Biochemist: What surface does this nanobody cover on its target, a bacterial SCP2 domain-containing protein?

The target sequence is MAEVKVKEGEELNGLGVILKETMDKNLQDPGKYRAVEKLNASVVIRETSSRVAVTLHFRRGEIEIQNDAIERPTAYQEAGFENLAYISSGQLSPTWALLTGKMRVRGNLLTLLKISRIMVLKG

The starting nanobody is EVQLVESGGGLVQPGGSLRLSCAASGFTFRLYILAWYRQAPGKGRELVAGILDEENTAYADSVKGRFTISRDNAKNTLYLQMNSLRPEDTAVYYCAATALNRDESGSVFDYWGQGTLVTVSS

Modelled complex:
């Protein structure tokens, strides 16, 4: 039943479309939904080369996505498209990526790991 | 004062096992990311394994299936269980830590232990 809702009046950029599709699939798994259900946070995800970004808003069971970065998110992550794809496909552990500097991060890292449960197609 | 103190290193034969410990103090342990690094003679320091919590761990490919990282938040201790040891695992092993909530991108680990030597030799 859970689905990521697009902010009213927005047409998602390409990064947003991919992320929404992936998250909508994962949210059909009750265990993955529970992993983020109580989260109250904002997360910016940015692709390094294009600088394209989206913001995810988690509001205790409601998830919204919008284009562009907000100024003071709970957490921020930035990675090149190749590394984002490796993470999404399960070829690169989000934890390993973080620890080896394959993505740049700021803010609450535990929040980033919780949402990774709904951003990886293989898990 | 932040302190990370490794122990459990030693001389072991190939195929043997060792368990490394890292006793931590001077910070709120459960709020920190922890990792083991190693440095073989004449080589750079490399990440062996990291743990954010019990569900979020990662391993270097060379140690997957043989090494297990774990943490005991009640005892403020990080562990590395090393099984099926090989001569190429010979190195000084370091414990490292950084906060889960970071203000800036940059180097991932702020605090490092002094290291414990593991020698795998027949």
């Amino acid at each position: 039943m859970a689905e990521v809702k697009v902010k009213e009046g927005e047409e998602l950029n390409g990064l947003g479309v991919i992320l929404k599709e992936t998250m909508d699939k994962n949210l059909q798994d009750p265990g993955k939904y529970r992993a983020v259900e109580k989260l109250n946070a904002s997360v910016v995800i940015r692709e390094t080369s294009s600088r394209v970004a989206v913001t995810l808003h988690f509001r205790r069971g409601e998830i919204e996505i919008q284009n562009d970065a907000i100024e003071r998110p709970t957490a921020y992550q930035e990675a090149g498209f190749e590394n984002l794809a490796y993470i999404s496909s399960g070829q690169l552990s989000p934890t390993w990526a973080l620890l080896t500097g394959k993505m740049r991060v700021r803010g609450n890292l535990l929040t980033l790991l919780k949402i990774s449960r709904i951003m990886v197609l293989k898990g | 004062e932040v302190q990370l103190v490794e122990s459990g290193g030693g001389l072991v034969q190939p195929g043997g096992s060792l368990r490394l410990s890292c006793a931590a103090s001077g910070f709120t342990f459960r709020l920190y990311i922890l990792a083991w690094y190693r440095q073989a003679p004449g080589k750079g320091r490399e990440l062996v394994a990291g743990i954010l919590d019990e569900e979020n761990t990662a391993y270097a490919d060379s140690v997957k299936g043989r090494f297990t990282i774990s943490r005991d938040n009640a005892k403020n201790t990080l562990y590395l269980q090393m099984n099926s040891l090989r001569p190429e695992d010979t190195a000084v092993y370091y414990c490292a830590a950084t906060a889960l909530n970071r203000d800036e991108s940059g180097s991932v680990f702020d605090y490092w232990g002094q290291g414990t030597l593991v020698t795998v030799s027949s």

Structural biologist: It covers a hydrophobic patch of helical target residues, including Trp96, Leu99, Leu109 and Leu113, plus the loop at Gly107 and Asn108, which follows a strand spanning Arg104 to Arg106. Numbering is sequential along each chain, with no antibody scheme. The structures and binding effects, however plausible, are computed rather than measured. Each variant is compared with the baseline, the best design so far.

Biochemist: What does I33L+T57V do?

Structural biologist: Predicted binding is about the same, so neither swap is kept. In CDR1, Ile33 rests against target Leu109, whereas leucine meets target Leu98 and Leu99. CDR2 position 57 stays peripheral, and framework Tyr37 gains a hydrogen bond to the target's Leu99 backbone. It looks like an even trade.

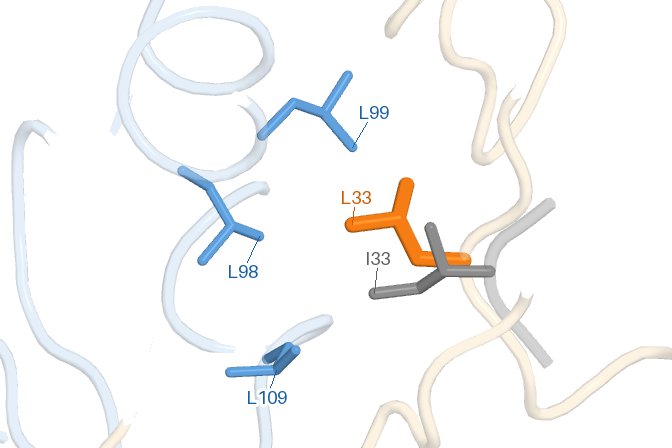
I33L beside target Leu98, Leu99 and Leu109, with the old side chain gray, the new one orange and target residues blue. Throughout, dashed lines are the polar contacts of just the one model drawn; the discussion ignores those that don't recur across predictions.

Biochemist: And G50L+L100Y?

Structural biologist: The modelled interface deteriorates sharply, and the baseline stays. Beforehand, CDR2 Gly50 grazes target Leu99, and CDR3 Leu100 shares a backbone hydrogen bond with target Leu109. The variant cannot be placed reliably. Both swaps add bulk, so crowding is plausible, but either could be responsible.

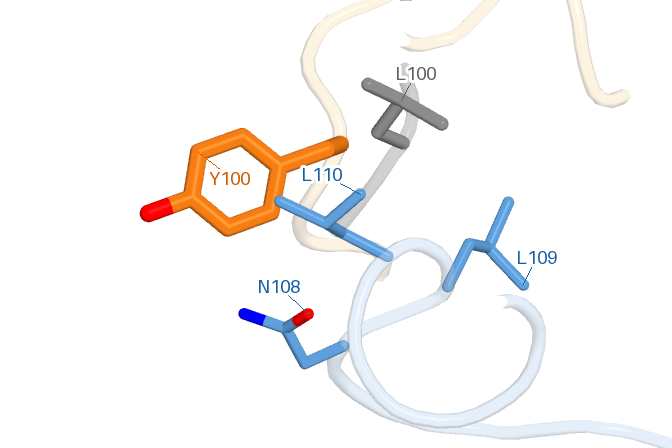
L100Y with target Asn108, Leu109 and Leu110.

Biochemist: How does F109Y fare?

Structural biologist: It is a comparable predicted binder and is not adopted. CDR3 Phe109 lies against target Leu99, while tyrosine, with its added hydroxyl, only brushes it. Loosening that contact apparently costs little.

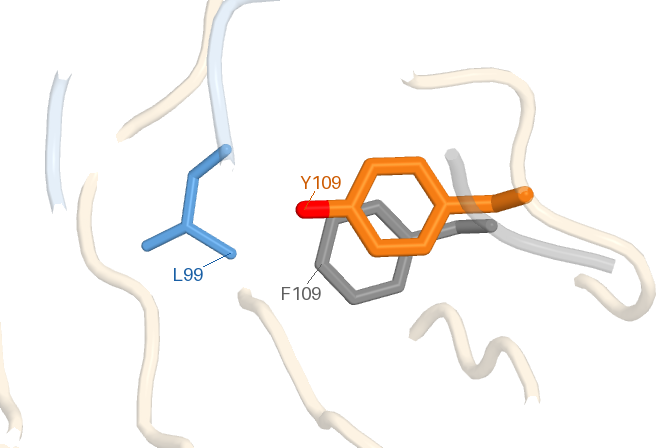
F109Y beside target Leu99.

Biochemist: What about L52N+R102Y?

Structural biologist: The pair is predicted to impair binding severely and is dropped. In the baseline, CDR2 Leu52 contacts target Thr95 and Leu113, while CDR3 Arg102 leans on target Leu109 and bonds backbone to backbone with Gly107. No dependable arrangement emerges afterward. Polar asparagine may suit that hydrophobic patch poorly, though its effect is not isolated.

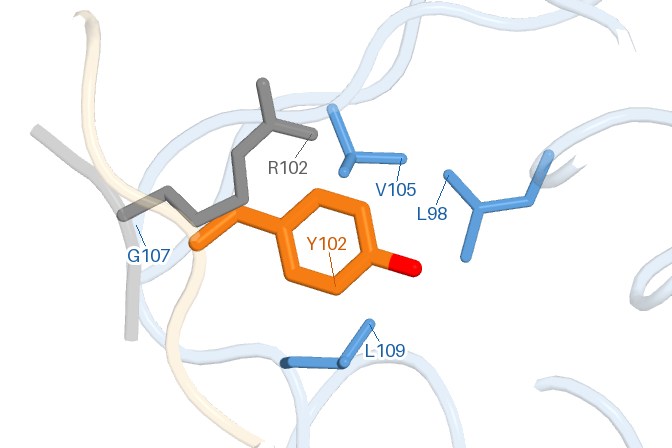
R102Y with target Leu98, Val105, Gly107 and Leu109.

Biochemist: What happens with E104D?

Structural biologist: The modelled interface improves, making this the baseline. The CDR3 side chain keeps its negative charge and shortens by one carbon. Both versions merely skim target Val105 and Arg106, so the contacts do not explain the gain.

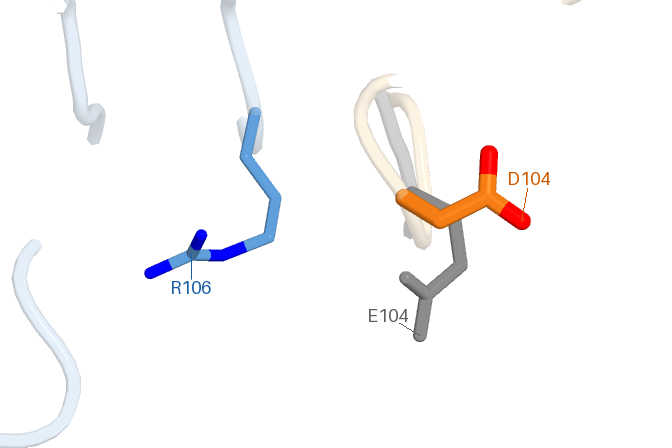
E104D near target Arg106.

Biochemist: And D53I+N101L?

Structural biologist: That is a poorer predicted binder, so it is set aside. CDR2 position 53 loses its faint contact with target Leu110. CDR3 position 101 moves from target Gly107 to Leu98 and Val105, reasonable partners for leucine. However, binder Leu100 and Arg102 lose their backbone hydrogen bonds, which may outweigh the new packing.

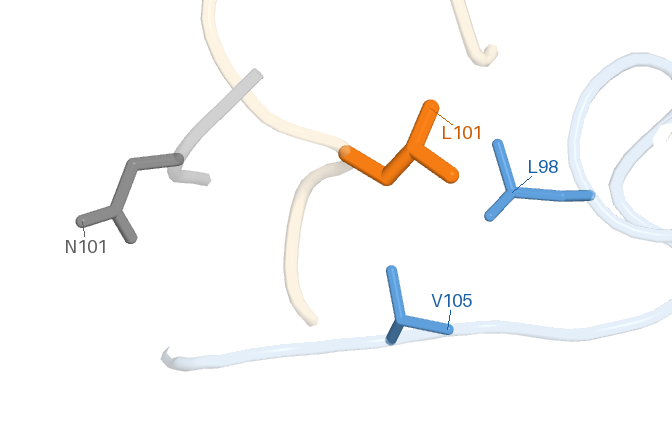
N101L with target Leu98 and Val105, the old binder overlaid on the new pose.

Biochemist: What comes of S105F+S107G?

Structural biologist: These CDR3 swaps are predicted to improve binding, and both join the baseline. Ser105 hydrogen-bonds to target Arg104; phenylalanine instead nestles against target Leu98 and Val105 and forms a backbone hydrogen bond with the latter. Position 107, previously without a stable contact, now skims target Leu98 through Gly101. Some packing by binder Asn101, Arg102 and Val108 disappears. The ring may anchor the loop while glycine lets it bend, but their contributions cannot be separated.

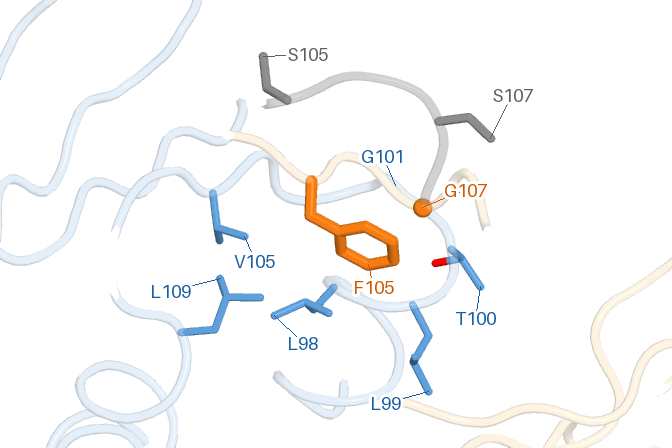
S105F+S107G with target Leu98 through Gly101, Val105 and Leu109, the old binder overlaid on the new pose.

Biochemist: How about R102K+G106R?

Structural biologist: It is a better predicted binder and becomes the baseline. In CDR3, Arg102 by now only grazes target Gly107, and lysine restores the backbone hydrogen bond. Binder Arg106 lies against target Arg104, which glycine hardly reaches, though this brings two positive charges together. Binder Asn56 also gains packing with target Leu110, and binder Asn101 bonds to the target's Asn108 backbone. This comparison alone credits neither swap.

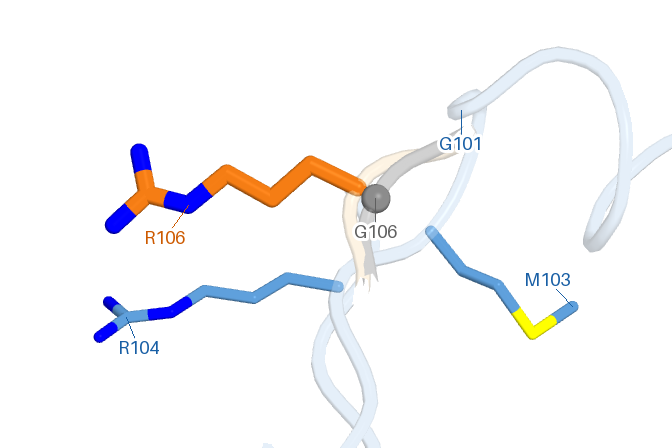
G106R near target Gly101, Met103 and Arg104.

Biochemist: What does D53G+F105V give?

Structural biologist: A much poorer predicted binder, which is discarded. Binder Val105 retains the backbone bond, but of phenylalanine's packing partners, target Leu98, Val105 and Leu109, it keeps only Leu98. Position 53 loses its light touch on target Leu110, and binder Leu100 loses its backbone bond. Valine may be too small here, although glycine could also loosen CDR2.

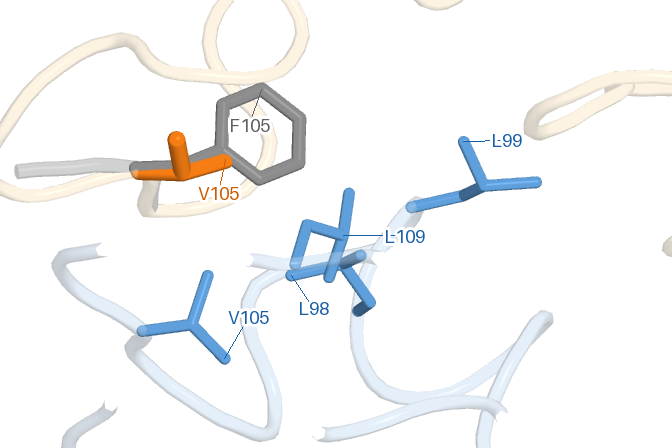
F105V among target Leu98, Leu99, Val105 and Leu109.

Biochemist: And N56H+R106Y?

Structural biologist: The modelled interface holds about level, and the baseline stands. Like asparagine, CDR2 His56 contacts target Leu110 and Leu113. Tyr106 spreads over target Gly101, Met103 and Arg104, removing the like-charge pairing without evident net benefit.

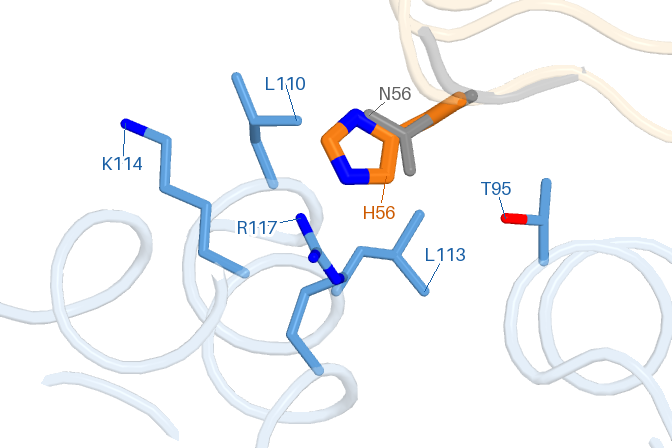
N56H with target Thr95, Leu110, Leu113, Lys114 and Arg117.

Biochemist: How does T57A+L100R compare?

Structural biologist: It is predicted to impair binding and is not kept. Position 57 remains marginal beside target Thr95. Arg100 still meets target Leu110 but lacks leucine's backbone bond to Leu109, and binder Asn101 loses its bond too. A long, charged side chain may unsettle this stretch, though the alanine could contribute.

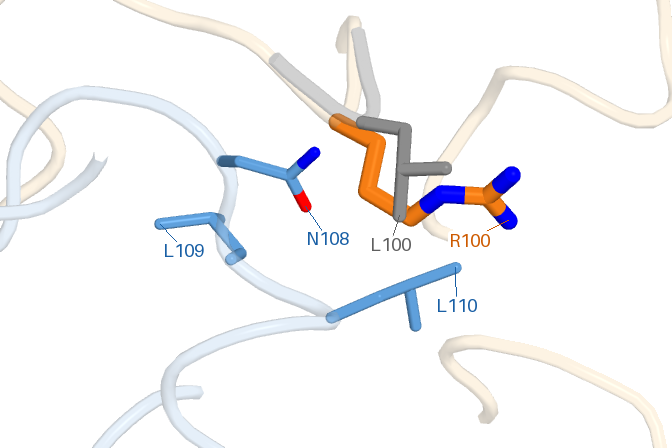
L100R beside target Asn108, Leu109 and Leu110.

Biochemist: What about D104I+R106S?

Structural biologist: The modelled interface deteriorates, so both swaps are left behind. In this baseline, Asp104 forms a salt bridge with target Arg104. Isoleucine replaces it with packing against target Tyr76, Arg104 and Val105, while Ser106 still touches that arginine. CDR2 also loses contacts with target Leu109 and Leu110. The missing charge pair is a plausible cause.

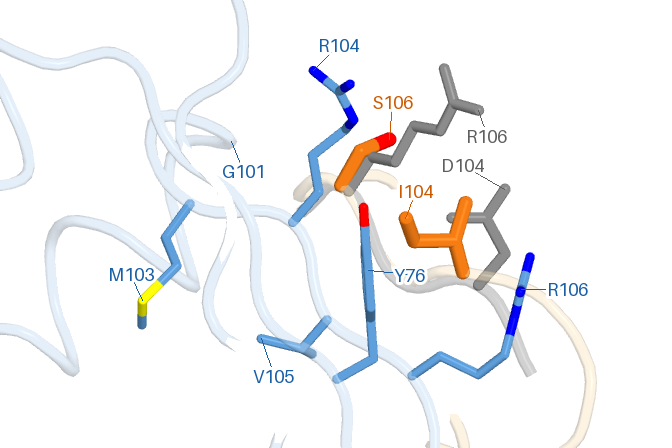
D104I+R106S with target Tyr76, Gly101 and Met103 through Arg106.

Biochemist: And N101R?

Structural biologist: Predicted binding hardly changes, and asparagine stays. Its hydrogen bond to the target's Asn108 backbone gives way to glancing contacts with Gly107 and Asn108, suggesting that this bond is dispensable.

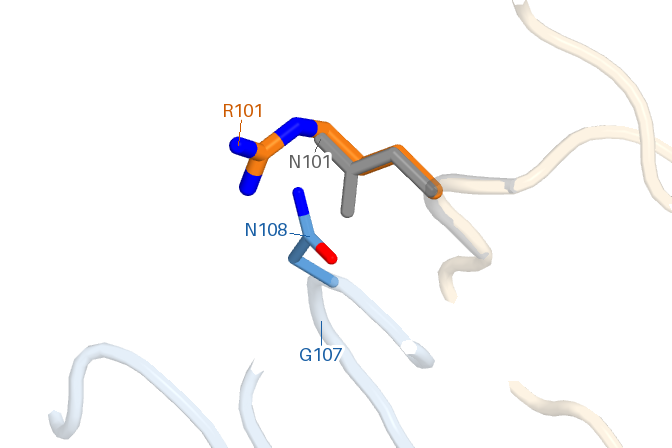
N101R near target Gly107 and Asn108.

Biochemist: What happens with L52H+R106Y?

Structural biologist: This is a poorer predicted binder, leaving the baseline in place. His52 keeps leucine's contacts with target Leu110 and Leu113 but loses Leu109. Tyr106, like arginine, rests against target Arg104, and binder Asn101 loses its hydrogen bond. Since R106Y is tolerated alongside N56H, suspicion falls on placing polar histidine among leucines.

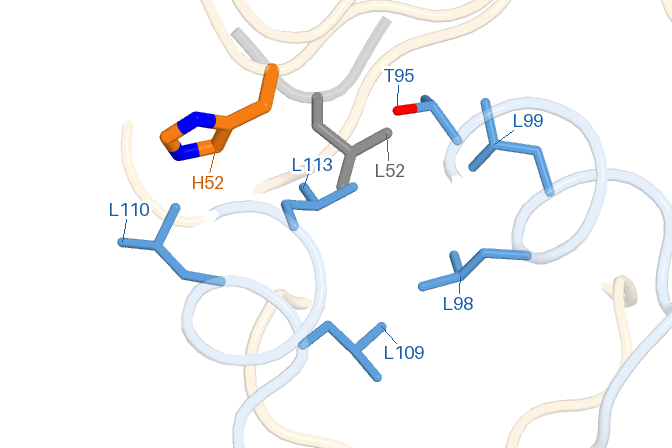
L52H with target Thr95, Leu98, Leu99, Leu109, Leu110 and Leu113.

Biochemist: What does R106G do?

Structural biologist: The modelled interface is about as good, and arginine is retained. Glycine only skims target Gly101, Met103 and Arg104, giving up both the packing and the charge repulsion, which may cancel. This points to lysine as the likelier source of the gain from R102K+G106R.

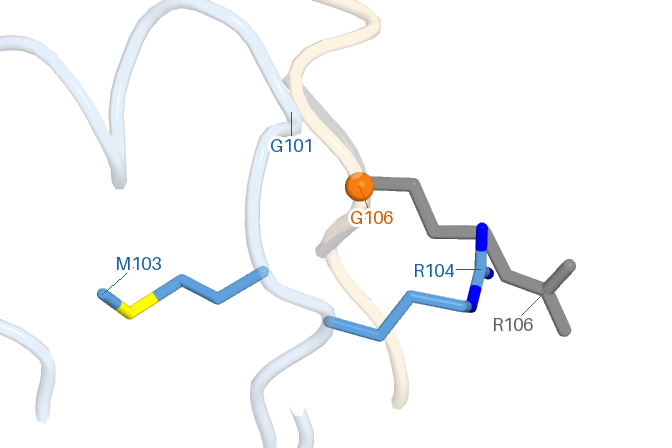
R106G near target Gly101, Met103 and Arg104.

Biochemist: Which design comes out best overall?

Structural biologist: The one carrying R102K+E104D+S105F+G106R+S107G, all in CDR3. It is a far better predicted binder than the start, with a confidently modelled interface.

Its sequence is EVQLVESGGGLVQPGGSLRLSCAASGFTFRLYILAWYRQAPGKGRELVAGILDEENTAYADSVKGRFTISRDNAKNTLYLQMNSLRPEDTAVYYCAATALNKDDFRGVFDYWGQGTLVTVSS

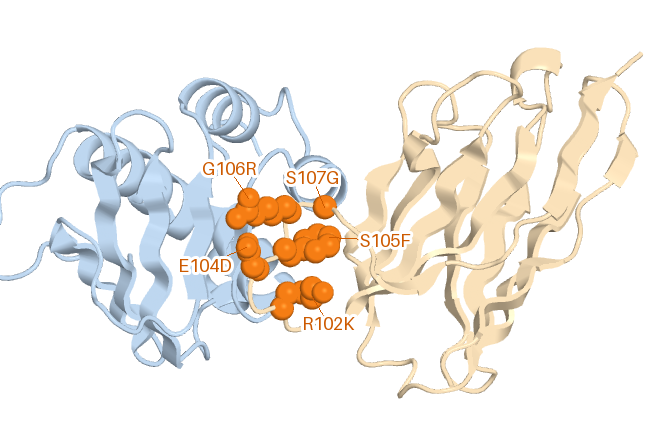
The final complex, with the target pale blue, the binder pale orange and side chains that differ from the start as orange spheres.

Biochemist: So what does this target want from a binder?

Structural biologist: The predictions favor hydrophobic cover for its helices. Binder Leu47, Ala58 and Ala60 surround target Trp96, binder Phe109 meets target Leu99, and binder Leu52 covers target Leu109, Leu110 and Leu113. A large hydrophobic side chain such as phenylalanine suits binder position 105, spanning target Leu98, Val105 and Leu109.

They also favor backbone hydrogen bonds from binder Leu100, Lys102 and Phe105 to target Leu109, Gly107 and Val105, respectively, and salt bridges from binder Asp104 and Glu55 to target Arg104 and Arg117. Binder position 106 appears permissive.

Judging from paired swaps, the things to avoid in the binder are polar residues at 52, bulkier or charged ones at 100, losing the acid at 104, shrinking 105, and hydrophobic contacts gained at the expense of those backbone bonds.